# Reading the interface of a minibinder against RsbW

The target was the serine/threonine-protein kinase RsbW from Nocardia, and the binder was a helical protein of 81 residues.

Target sequence: MDSARSDLPARTGSTVGIRVAAQPGQLMMLRALTETLALVAGFPIDGAVDIRLAVDEAATALVLDATPATSIDCVVDYDDTHVFVQVSGLCASRNVVERARLGWHVLRTLTTSVTFDRADYDPARGGYPITVRFLWSRIRTGGPNGSEGRRPH

Starting binder: SKEEKIKKLAEEYRKVYREFAPKFSGLIRKLLEAAARLKKNPDNSDTEEEYEKLLKENDDLYNEWYKVKEKFEELFSKIEQ

At the start, binder helix 1 laid I6, L9, A10, Y13 and Y17 along the target's H105, L102, V106, L53 and V49. Binder R14 and R18 paired with target D50, while I28 rested on target M28 and A32. From helix 2, Y62 and Y66 hydrogen-bonded to target arginines, K69 paired with target E57, and F72 and F76 covered target L102.

All structures and outcomes here came from computation, not from experiment. Each candidate was made from, and compared with, the best design so far, called the baseline. Edits always refer to binder residues.

## 1. Y17R/F76M

Y17 lay on target V49 and L53 and hydrogen-bonded to R52; F76 covered target R101, L102 and H105. By the model's reckoning, this candidate was a far weaker binder than the baseline. It had no reliable pose, though an arginine beside target R52 plausibly caused repulsion.

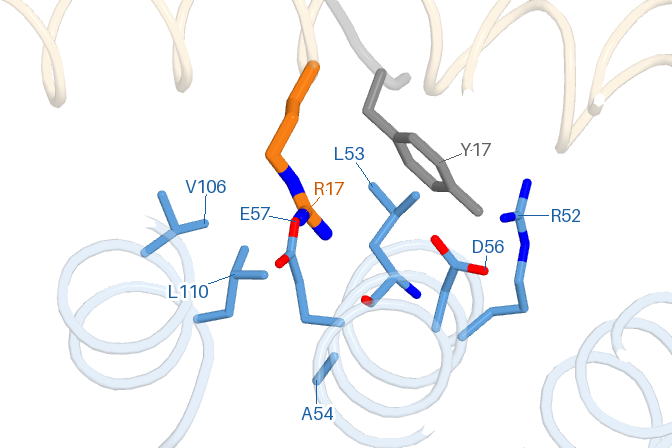
Y17R near target R52, L53 and D56, with the old side chain gray, the new one orange and target residues blue. Each close-up shows one of several predicted models, with close polar atoms joined by dashes; the description keeps to bonds found in a majority of the models.

## 2. R14F/F24Q/S25Y

R14 paired with target D50 and touched L53 and L110, F24 leaned on target R52, and S25 hydrogen-bonded to target E35. Taken together, these edits were predicted to bind much less tightly. The model could not place the binder with confidence. Phenylalanine cannot form a salt bridge, which was one possible cost.

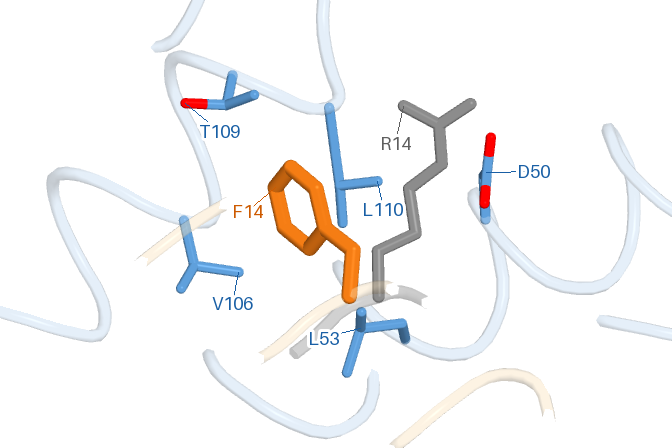
R14F beside target D50, L53 and L110.

## 3. L9M/Y17N/A21L

L9 touched target L102, while Y17 and A21 shared target V49. Once these edits were made, the predicted grip was far looser. No dependable complex emerged; small, polar asparagine may have left V49 and L53 poorly covered.

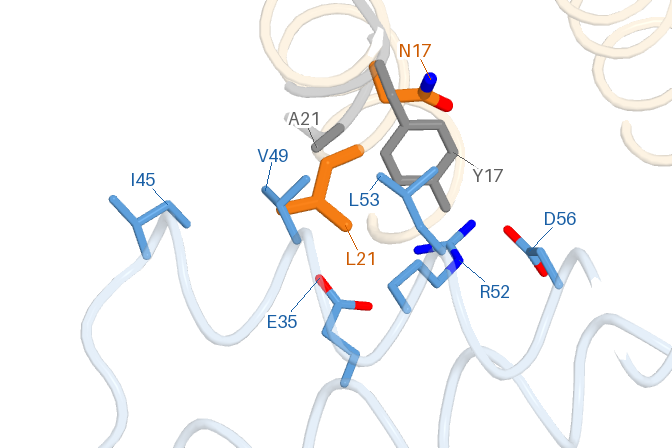
Y17N and A21L near target V49, R52 and L53.

## 4. E3D/Y17R/E73D

E3 had no lasting contact, E73 grazed target L102, and Y17 covered target V49 and L53. The computed effect on the binder's hold was a severe loosening. The pose was uncertain, but with only conservative edits alongside it, Y17R was the likeliest cause.

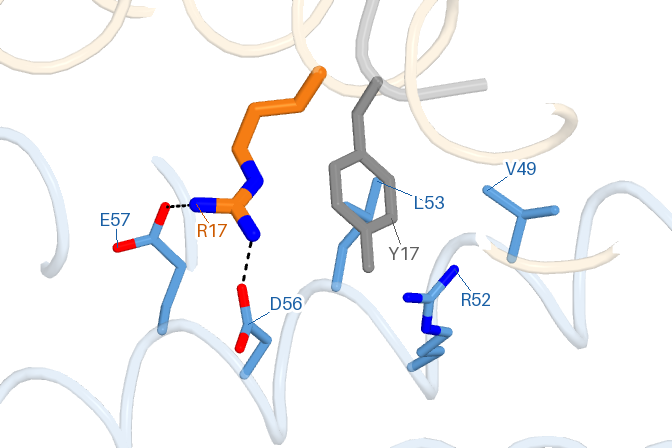
Y17R among target V49, R52, L53 and D56.

## 5. K7E/Y62F

K7 made no stable contact, while Y62 rested on target R31 and hydrogen-bonded to R52. The model rated this candidate a stronger binder, and both edits were carried forward. E7 hydrogen-bonded to target H105, and F62 settled against target P24, L27 and T60. Losing the hydroxyl may have let the ring choose this less polar patch, although neither edit was tested separately.

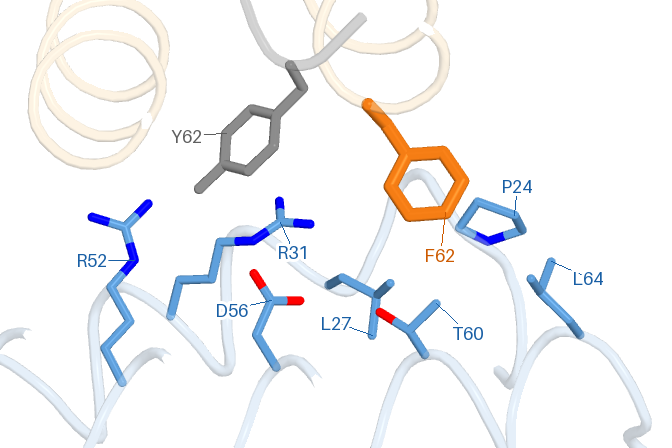
Y62F near target P24, L27, R31 and T60.

## 6. Y66F/F72N

In the new baseline, Y66 touched target T60 and L64, and F72 touched target L102. This pair was expected to bind about as tightly, so the baseline stayed. F66 kept L64, N72 still reached L102, and binder F76 regained target H105. Neither the hydroxyl at 66 nor the ring at 72 appeared essential.

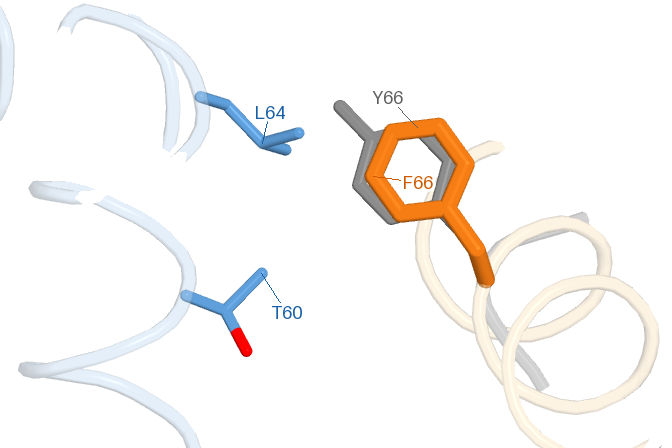
Y66F beside target T60 and L64.

## 7. W65F/E73D/F76L

W65 brushed target E57, and F76 lay on target R101 and L102. E73, though close to the like-charged E57, hydrogen-bonded to the target backbone from R101 to G103. With these edits made, the modelled grip was looser. F65 had no lasting contact, L76 added H105, and D73 kept its backbone bond only to L102. Aspartate's shorter reach may have contributed.

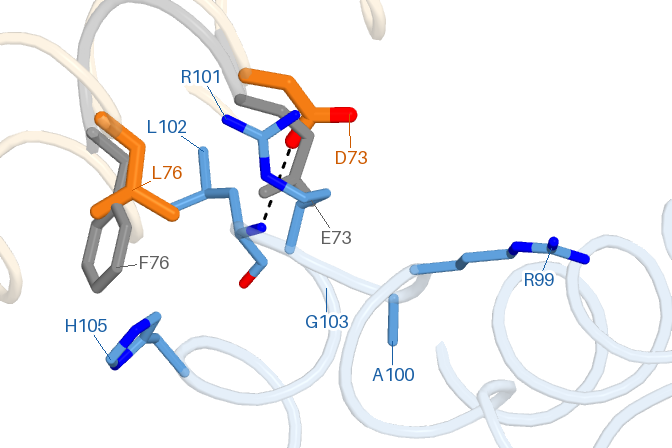
E73D and F76L near target R101, L102, G103 and H105.

## 8. F62L/F76Q

F62 sat on target P24, L27 and T60, and F76 on target R101 and L102. The predicted hold after this change was far looser. No trustworthy pose resulted, but removing both rings probably sacrificed nonpolar packing at either end of the interface.

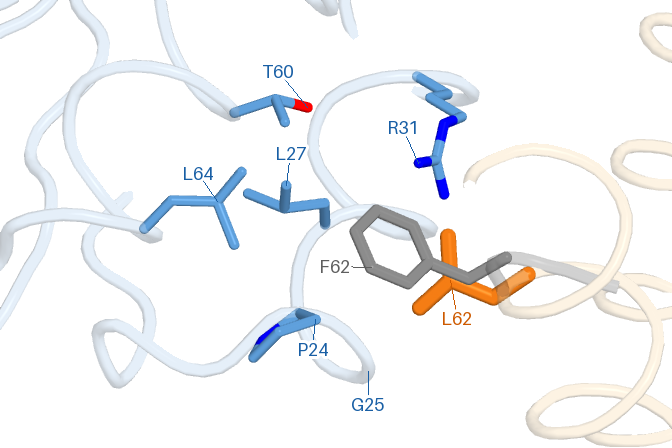
F62L near target P24, L27 and T60.

## 9. Y17D/R18S/F76K

Y17 spanned target V49, R52, L53 and D56, R18 paired with target D46 and D50, and F76 covered target R101 and L102. By the model's reckoning, the candidate was a much weaker binder. Its placement was unresolved. Like-charge repulsion was plausible, with D17 near target D56 and K76 near target R101.

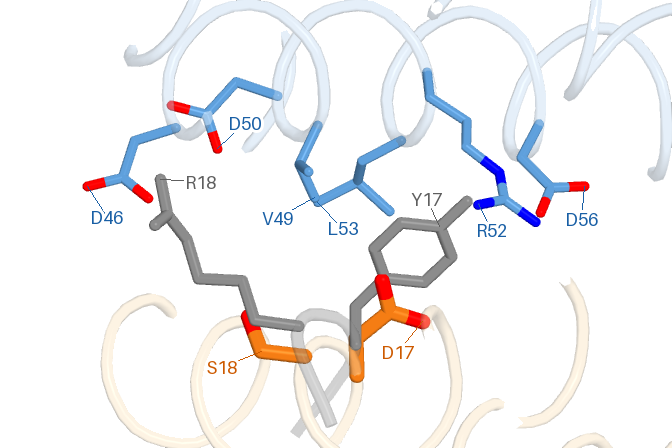
Y17D and R18S, overlaid on the baseline pose, near target D46, D50, L53 and D56.

## 10. L32F/E73H/F76L

L32 had no persistent contact, E73 bonded to the target backbone around L102, and F76 touched target R101 and L102. As a set, these edits were predicted to bind less tightly. F32 found no partner, H73 hydrogen-bonded to target E57, and L76 touched target L102, H105 and V106. Losing the backbone bonds, along with binder Y17's bond to target D56, may have outweighed these gains.

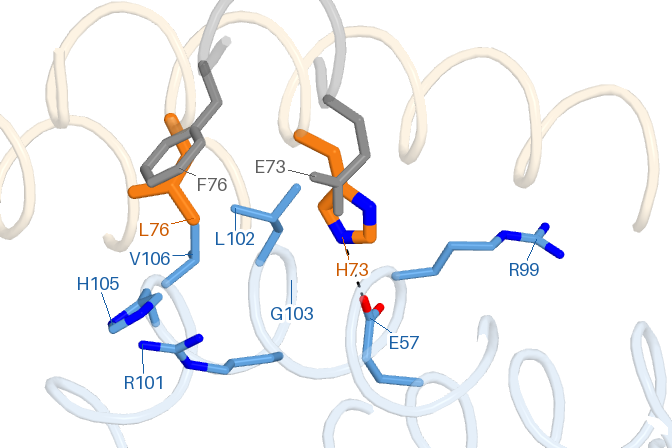
E73H and F76L near target E57, L102, H105 and V106.

## 11. R14E/E73K

R14 paired with target D50 and touched L110, while E73 lay against target A100 and L102. Once both charges were reversed, the computed grip was far looser. There was no convincing pose, but E14 would be expected to repel D50.

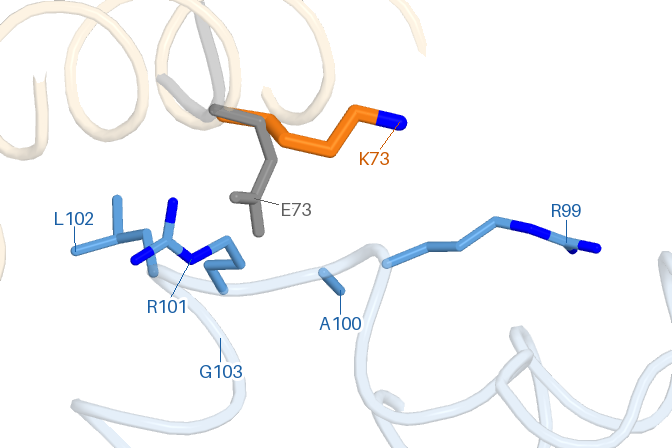
E73K, overlaid on the baseline pose, near target A100, R101 and L102.

## 12. L9F/R14H/E73M

L9 and E73 both met target L102, and R14 formed its salt bridge to target D50. The modelled effect was a much looser hold. The binding arrangement remained unclear. Histidine, shorter and mostly neutral, was probably a poor substitute for arginine.

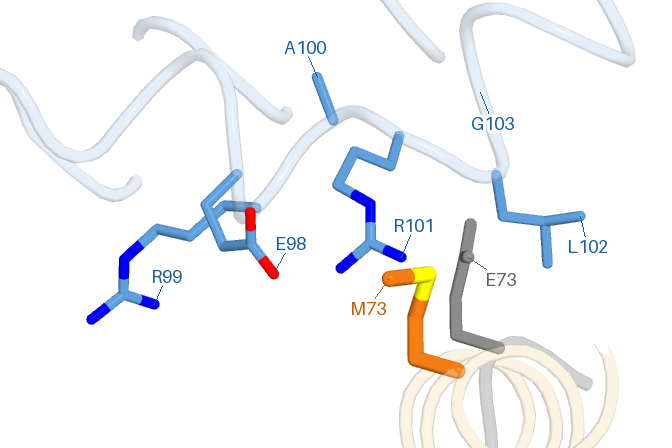
E73M near target A100, R101 and L102.

## 13. E7Y/F62H/E73W

E7 hydrogen-bonded to target H105, F62 occupied the patch at target P24 and L27, and E73 bonded to the backbone around target L102. The model judged this candidate a far weaker binder. Y7 moved to target T109, H62 to target R31, and W73 lay on target R99 and L102. Like the original tyrosine, H62 bonded to an arginine, suggesting that polar rings were drawn away from the nonpolar patch.

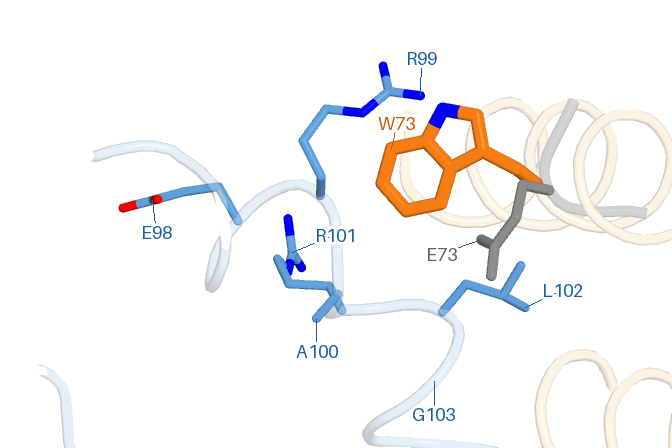
E73W near target R99, R101 and L102.

## 14. A10V/R18T/I28F

A10 only skimmed target L102, H105 and V106, R18 paired with target D46 and D50, and I28 touched target A32. Together, these edits were predicted to bind more tightly, and all entered the baseline. V10 nestled against target H105, V106 and T109, T18 met target V49, and F28 spread over target M28, M29 and A32. Fuller nonpolar packing probably outweighed the lost salt bridges, with binder R14 now also reaching the backbone of D46.

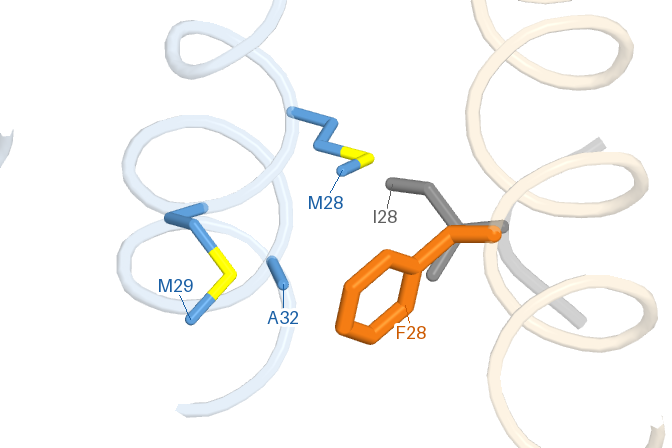
I28F beside target M28, M29 and A32.

## 15. S25K/L31F/K69Q

S25 hydrogen-bonded to target E35, L31 touched target M28, and K69 paired with target E57. With these edits in place, the expected grip was looser. K25 hardly reached E35, F31 stayed on M28, and Q69 offered E57 only a neutral hydrogen bond. Poorer pairing with both glutamates was a likely reason.

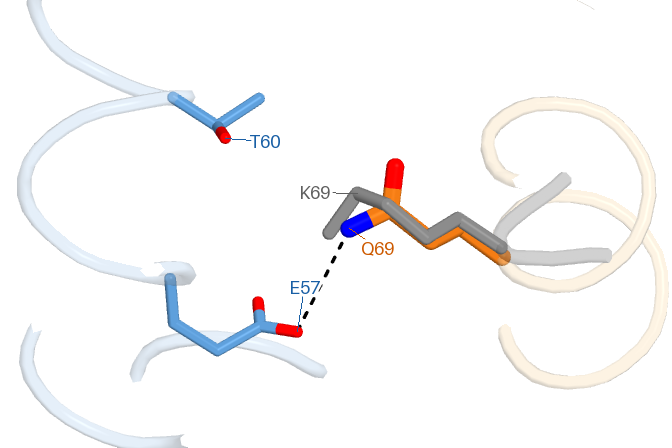
K69Q beside target E57 and T60.

## 16. E11K/E73G/F76L

E11 had no regular partner, E73 now touched only target L102, and F76 covered target R101, L102 and H105. The predicted hold was tighter, and all three edits were kept. K11 made no lasting contact, G73 grazed L102, and L76 retained its predecessor's partners. Elsewhere, binder V10 gained target L110, and W65 replaced Y17 in bonding to target D56.

The contacts did not clearly explain the gain, though removing two acids may have suited this largely acidic surface. F76L had also appeared in candidates 7 and 10, so it could not take the credit alone.

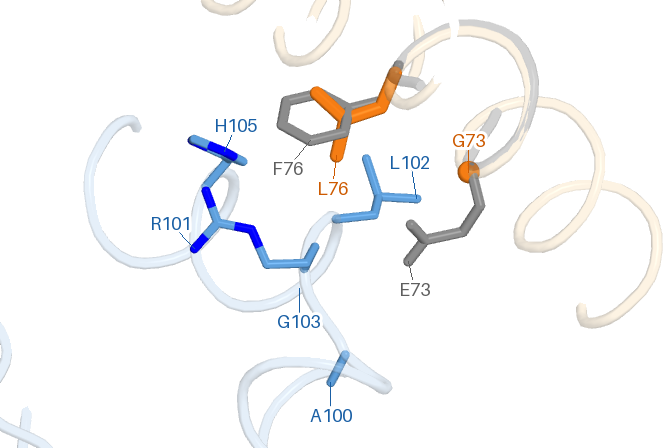
F76L and E73G near target R101, L102 and H105.

## What the predictions favored

Candidate 16 was the best overall, with a confidently modelled interface and far stronger predicted binding than the start. It carried K7E/A10V/E11K/R18T/I28F/Y62F/E73G/F76L.

Final binder: SKEEKIEKLVKEYRKVYTEFAPKFSGLFRKLLEAAARLKKNPDNSDTEEEYEKLLKENDDLFNEWYKVKEKFGELLSKIEQ

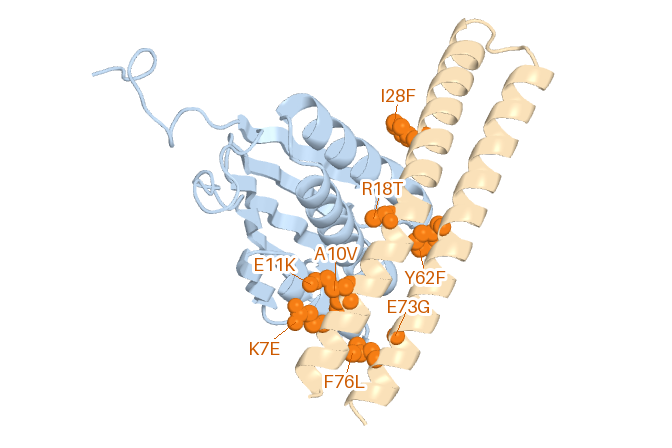
The final complex, with the target pale blue, the binder pale orange and side chains that differ from the start as orange spheres.

Since edits always came in groups, preferences at single positions remained inferences. The predictions favored a core of binder Y13, R14 and Y17 around target L53, with arginine pairing with target D46 and D50 and an aromatic ring covering target V49 and R52. Around that core they favored nonpolar side chains: valine at 10 against target V106, phenylalanine at 28 on target M28 and A32, phenylalanine at 62 on target P24 and L27, and leucine or phenylalanine at 76 on target L102. Binder S25 and K69 suited the target's E35 and E57, while positions 66 and 72 seemed more tolerant.

The predictions argued against replacing R14, putting polar or charged residues in place of Y17, exchanging F62 for leucine or histidine, and placing glutamine or lysine at 76.